# Side-chain replacements in a minibinder against Streptococcus Prp

The starting design is an 80-residue helical minibinder, modelled against the ribosomal processing cysteine protease Prp from Streptococcus.

Target sequence: MIQAIFTKDASGWSEMTITGHAGSGEYGFDVICASVSMLALNFANSVEAMTQKMPQVEMVDDGGYLVIQKPHNLTKADDTVWQTLFESVVIGLENLAENESDYVATPVIRQCSTKGKTHD

Starting binder: SREEFIRRAVDNAGRLSPSLVEAIDKRIADGDLSPETRARIASLTPEEKAKLRRFLLLFGGFSGIPLQEAVEEFFEIFVN

The predicted pose of the binder on its target:
């Protein structure tokens, strides 16, 4: 099961974490894996192309873990681009979870504040 | 076929941003790969290495397949 967690703070979207697997050893799920990866890939590519800033990207060697974090030095204009592109990924992953619920879990939105509060 | 789908998807993924290249290269460097597999990766052309990165990102990210097996599958599809 692939799970996305989208982290929002007082300034908006700040991080996405995508974990898990669509289906171990089943070939028909290559499309779902590639769809999730393409959403994340296009987001990171677009952020760099449009803002000239590098997001932080982390993966693990056995897969099933991807983190993309907002760069620290975005201008106000670049932050607007980041927020817009991020929302596009949220929409795409919510769509996948709705249509492929056996393989993609409903994304979790995590609200973080500088005071440590979390919202549903 | 599955191989044809994979080849088309890798070709259509396009250029990876430097941050994605850095992340996937770190995954390869830190990964549990046999010495033989590392030697085969080292012998790849730049074009083949770029295809390996796209393959691992698209199909090795959330498939549940260990890195060694994913790289072996890449060689079966793209090199052999």
């Amino acid at each position: 099961m692939i799970q996305a967690i989208f982290t929002k703070d007082a300034s908006g979207w700040s991080e996405m974490t995508i974990t898990g697997h669509a289906g171990s050893g089943e070939y028909g799920f290559d499309v779902i894996c590639a769809s999730v990866s393409m959403l994340a890939l296009n987001f990171a590519n677009s952020v760099e192309a449009m803002t000239q800033k590098m997001p932080q990207v982390e993966m693990v060697d056995d897969g099933g873990y991807l983190v993309i974090q907002k760069p620290h030095n975005l201008t106000k204009a670049d932050d607007t681009v980041w927020q817009t592109l991020f929302e596009s990924v949220v929409i795409g992953l919510e769509n996948l979870a709705e249509n492929e619920s056996d393989y993609v879990a409903t994304p979790v939105i995590r609200q973080c504040s500088t005071k440590g509060k979390t919202h549903d | 076929s599955r191989e044809e789908f994979i080849r088309r998807a890798v070709d259509n993924a396009g250029r990876l941003s430097p941050s994605l290249v850095e992340a996937i290269d770190k995954r390869i460097a830190d990964g549990d790969l046999s010495p033989e597999t590392r030697a085969r990766i080292a012998s790849l052309t730049p074009e083949e290495k770029a295809k390996l990165r796209r393959f691992l990102l698209l199909f090795g990210g959330f498939s549940g397949i260990p890195l060694q097996e994913a790289v072996e599958e890449f060689f079966e599809i793209f090199v052999n």

The binder's helix 4 lies against the target helix carrying A34, S37, M38 and L41. The following loop sets binder F62 among target I2, I18, V36 and L66. Helix 2 covers target V57 and M59, while helix 1 contributes a salt bridge from R2 to target D30.

All structures and binding effects here are computed estimates that await experimental testing. Each step edits the parent sequence, meaning the best binder so far, and only improvements carry forward.

## Step 1: E22→A

The predicted verdict on E22→A is neutral for binding. The helix 2 glutamate only grazes target M54 and alanine makes no lasting contact, so there seems little to lose.

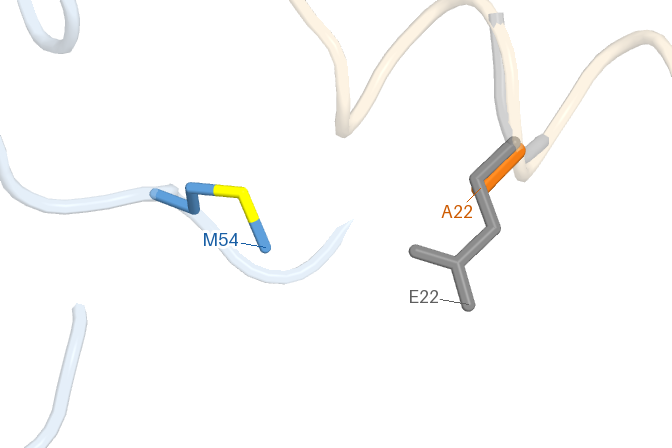
E22→A near target M54, with the old side chain gray, the new one orange and target residues blue. The close-ups each come from a single predicted structure, whose polar contacts are dashed; the text counts only contacts that most of the models share.

## Step 2: E48→Q and L58→V

When E48→Q and L58→V enter the parent sequence, predicted binding holds steady. Binder position 48 stays off the interface. At 58, also in helix 4, valine trades leucine's contact with target M38 for packing against A34 and a backbone hydrogen bond to S37, apparently an even exchange.

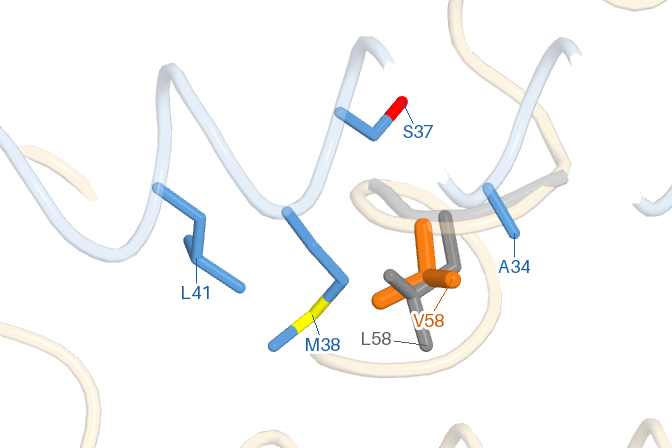
L58→V beside target A34, S37, M38 and L41.

## Step 3: F5→L, R27→L, F59→Y and F62→M

With F5→L, R27→L, F59→Y and F62→M, modelled binding weakens, and the binder cannot be placed reliably. Leucine cannot reproduce R27's hydrogen bonds to the backbone of target V60 and D61, and two interface rings disappear. Any of the four replacements could be responsible.

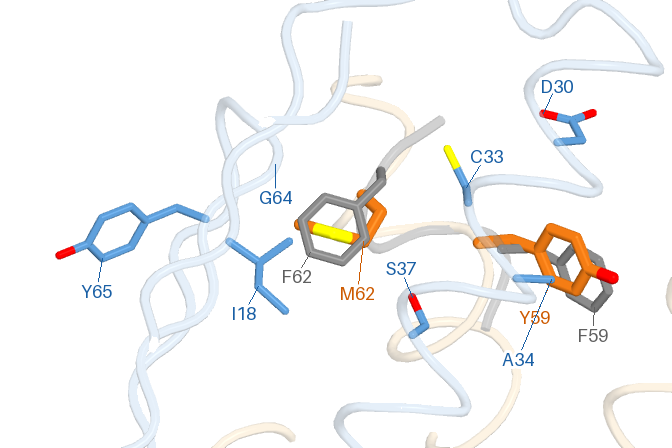
F62→M and F59→Y with target I18, D30, C33 and A34.

## Step 4: L16→I

The L16→I mutant should bind about as well as the parent sequence. This loop residue goes from resting against target L41 to brushing N45. Binder L57 also loses target L41, while binder L58 gains a backbone hydrogen bond to target S37, which may compensate.

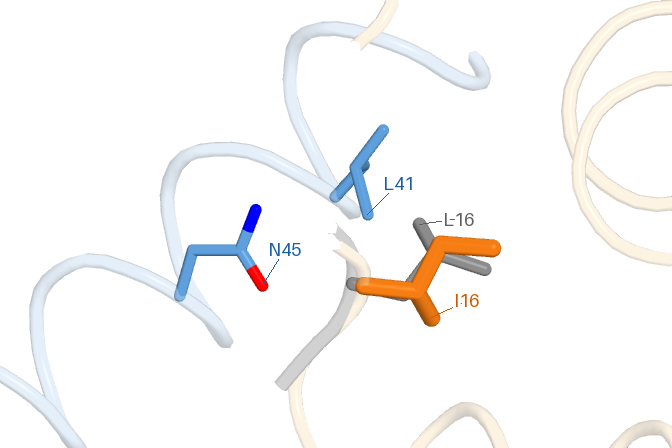
L16→I near target L41 and N45.

## Step 5: R2→K, A13→V, E22→W and L58→F

Against the parent sequence, R2→K, A13→V, E22→W and L58→F together are predicted to bind more weakly. No dependable pose emerges. Binder A13 and L58 both lie near target M38, so enlarging both may crowd that helix, though altering R2's salt bridge could also matter.

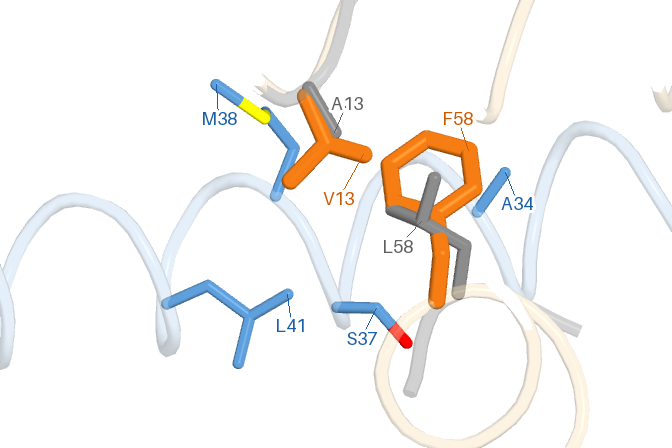
L58→F and A13→V with target A34, S37, M38 and L41.

## Step 6: R15→N

For R15→N, the computed verdict is neutral. This loop position hydrogen-bonds to target N45 through its backbone, which asparagine supplies just as arginine does.

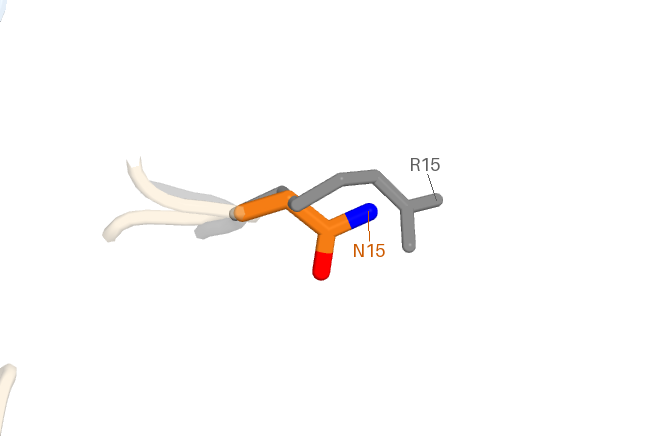
R15→N, with no target residue close enough to draw.

## Step 7: A23→M and F62→T

When A23→M and F62→T are introduced, binding is expected to decline. The new pose is uncertain. Small, polar threonine probably underfills F62's hydrophobic pocket, while methionine may be too long where A23 meets target V57 and M59. The two effects cannot be separated.

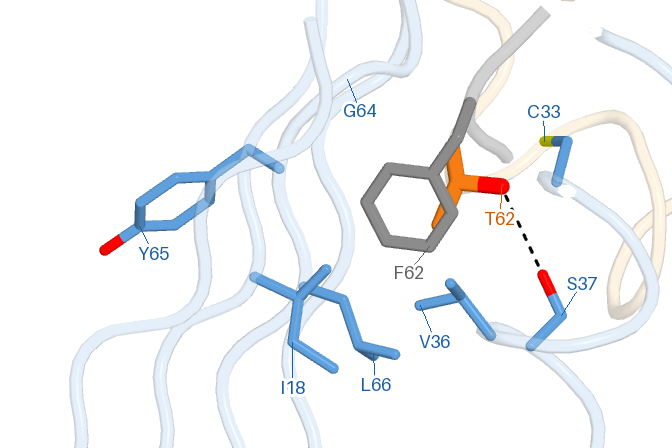
F62→T among target I18, C33, V36 and L66.

## Step 8: E22→H, A23→G, L58→Y and F62→L

With E22→H, A23→G, L58→Y and F62→L, predicted binding weakens sharply, leaving no trustworthy arrangement to inspect. Plausibly, glycine loosens helix 2, tyrosine crowds target M38, or leucine fills less of the pocket than F62's ring.

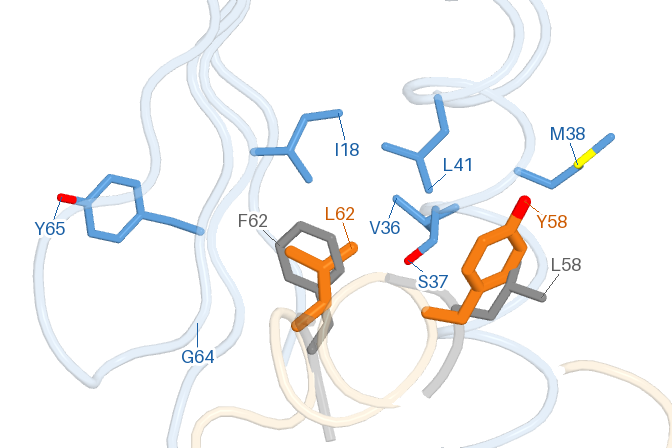
F62→L and L58→Y with target I18, V36, M38 and L41.

## Step 9: L58→S

The L58→S mutant should bind less avidly than the parent sequence. Leucine lies against target M38, whereas the serine variant has no well-defined pose. Since valine is tolerated in step 2, the likely problem is losing nonpolar surface against the target helix.

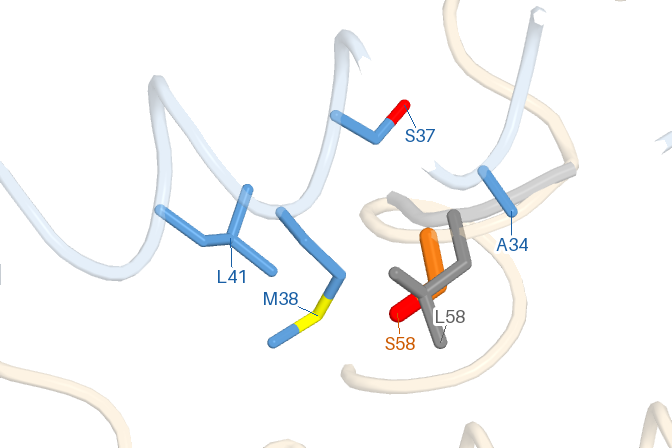
L58→S beside target A34, S37, M38 and L41.

## Step 10: F5→Y, L16→K, S19→F and R27→P

Compared with the parent sequence, F5→Y, L16→K, S19→F and R27→P give far weaker computed binding. With the placement unresolved, the old contacts offer only suspects. Lysine brings charge toward target L41, phenylalanine cannot make S19's hydrogen bond to target E48, and proline removes R27's hydrogen-bonding side chain and may distort helix 2.

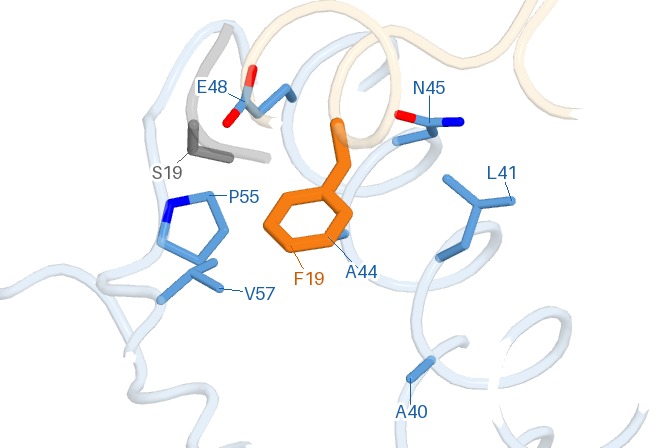
S19→F laid onto the parent sequence's pose, near target A44, N45, E48, P55 and V57.

## Step 11: E3→R

The modelled effect of E3→R is neutral. Neither residue at this helix 1 position holds a contact with the target, which probably explains why reversing the charge matters so little.

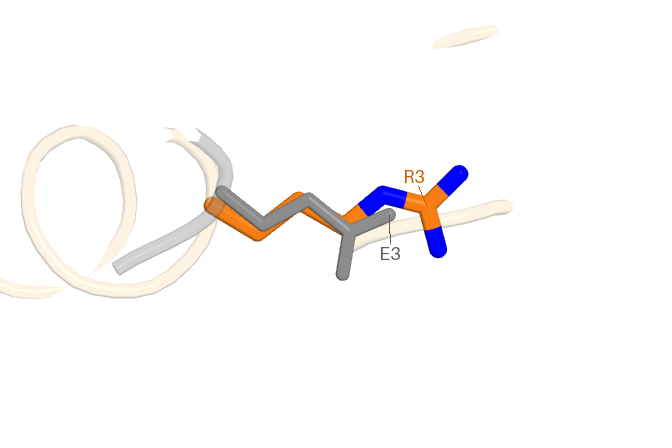
E3→R, with no target residue within drawing distance.

## Step 12: G61→L

When G61→L enters the parent sequence, predicted binding improves. Glycine, in the loop after helix 4, offers only a backbone hydrogen bond with target G64. Leucine keeps it and adds packing against target M59 and L66. Covering these nonpolar side chains apparently outweighs a new like-charge approach between binder D30 and target D61. G61→L carries forward.

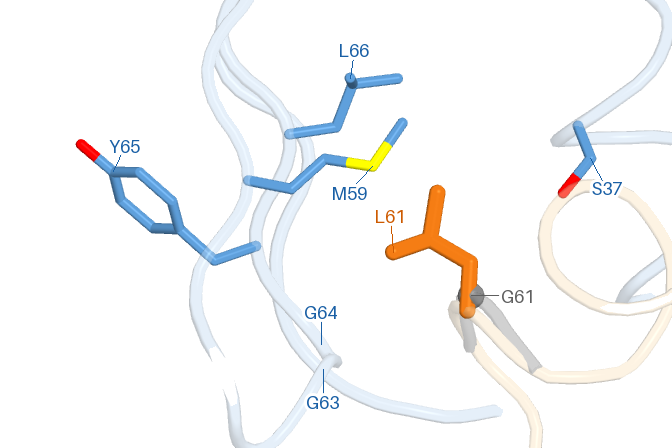
G61→L beside target M59, G64 and L66.

## Step 13: R15→H

With R15→H, binding is expected to hold steady. The backbone hydrogen bond to target N45 survives again, suggesting that the side chain matters little here.

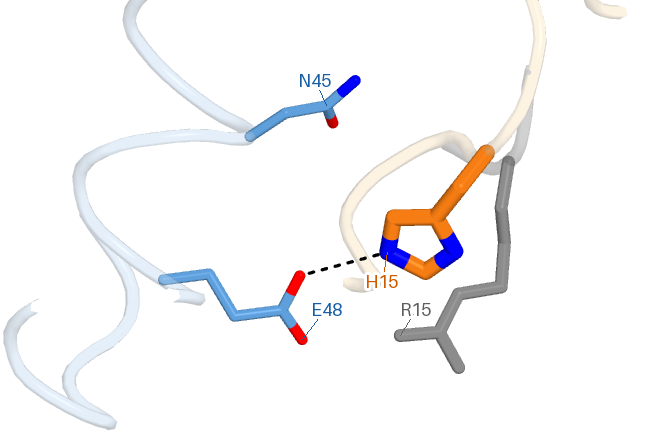
R15→H near target N45 and E48.

## Step 14: G31→Y, L58→V, L61→W and S63→L

The mutant combining G31→Y, L58→V, L61→W and S63→L should bind far less avidly than the parent sequence. Its contacts cannot be assigned with confidence. Tryptophan may overfill leucine's site by target M59 and L66, but positions 31 and 63 also gain bulk near the target, so the cause stays open.

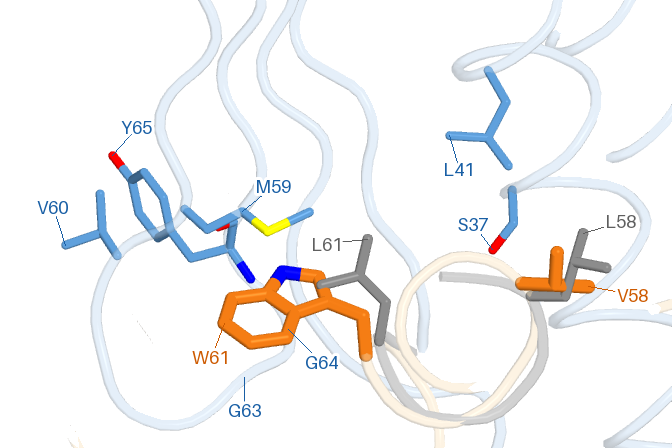
L61→W and L58→V with target S37, L41, M59 and G64.

## Step 15: I24→V and G31→N

Relative to the parent sequence, I24→V with G31→N gives stronger predicted binding. Valine preserves helix 2's contact with target M59. In the following loop, glycine hardly reaches target D61, whereas asparagine rests against it and hydrogen-bonds to its backbone.

Binder D30 also no longer sits close to target D61, though binder L57 loses its contact with target L41. The added bond and reduced repulsion plausibly help, but neither replacement is tested alone. Both carry forward.

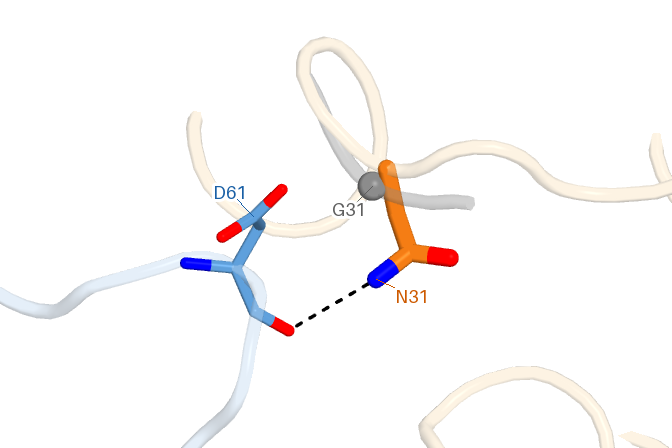
G31→N beside target D61.

## Step 16: R15→N, V21→T, S43→A and L57→F

Together, R15→N, V21→T, S43→A and L57→F are predicted to stabilize binding. Position 15 keeps its backbone bond, and 21 and 43 remain off the interface. In helix 4, leucine 57 touches target M59, while phenylalanine spans S37, A40, L41, M59 and L66 and retains the backbone hydrogen bond to S37.

Binder L58 meanwhile gives up its contacts with target A34 and settles against S37. The ring's broad hydrophobic coverage is a plausible explanation, although no variant isolates it. All four carry forward.

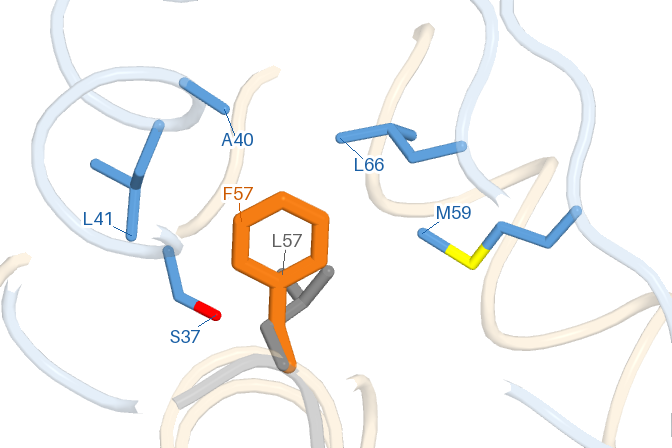
L57→F among target S37, A40, L41, M59 and L66.

## Step 17: G64→Y

When G64→Y is introduced, computed binding declines. The binder's loop glycine only skims target H21 and G23, while tyrosine presses against both and S24. However, binder F5 loses target D30 and binder F62 loses target T19, suggesting that accommodating the ring disturbs existing packing. Glycine stays.

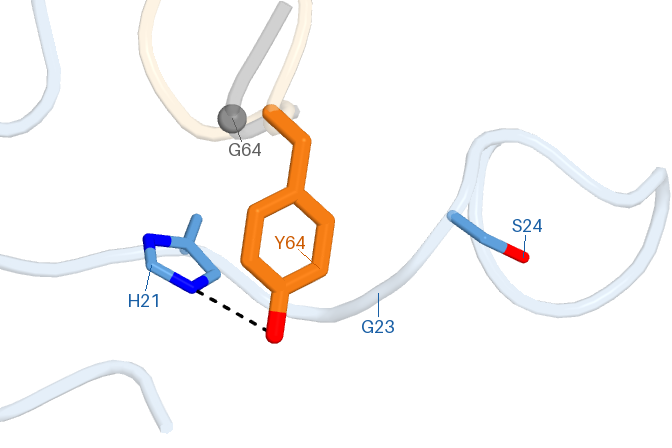
G64→Y beside target H21, G23 and S24.

## The resulting design and what Prp wants

The best design comes from step 16 and carries R15→N, V21→T, I24→V, G31→N, S43→A, L57→F and G61→L. It is predicted to bind far better than the start, with a confidently modelled interface.

Final binder: SREEFIRRAVDNAGNLSPSLTEAVDKRIADNDLSPETRARIAALTPEEKAKLRRFLFLFGLFSGIPLQEAVEEFFEIFVN

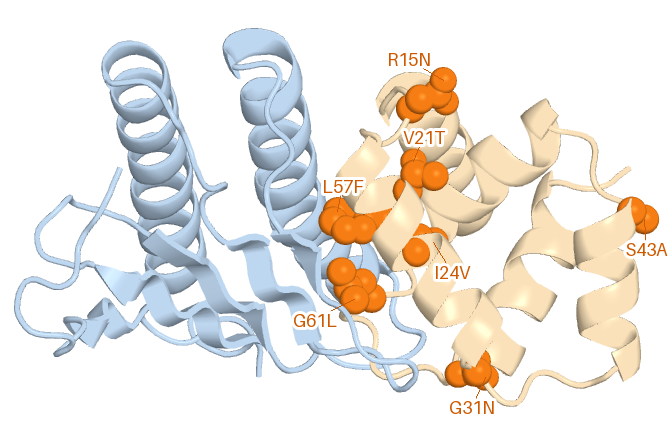
The final complex, with the target pale blue, the binder pale orange and side chains that differ from the start as orange spheres.

The predictions favor a hydrophobic center built from the binder's helix 4 and following loop: phenylalanine at 57 and leucine at 61 over target M59 and L66, an aliphatic residue at 58, and F62 in its pocket. Every variant replacing F62 fares worse, though always alongside other changes.

Around that center, the favored design keeps nonpolar packing from binder F5, L16, L20, A23, V24 and F59. Its rim is polar, with binder R2 pairing with target D30, binder S17 and S19 bonding to target E48, and binder R27 and N31 reaching the backbone of target D61. Binder positions 3, 15 and 22 tolerate the single replacements tried.

The predictions argue against serine at binder position 58 and tyrosine at 64 and, less conclusively, against adding bulk at several interface positions at once. Larger side chains appear most useful where they cover available nonpolar surface while preserving the main anchors.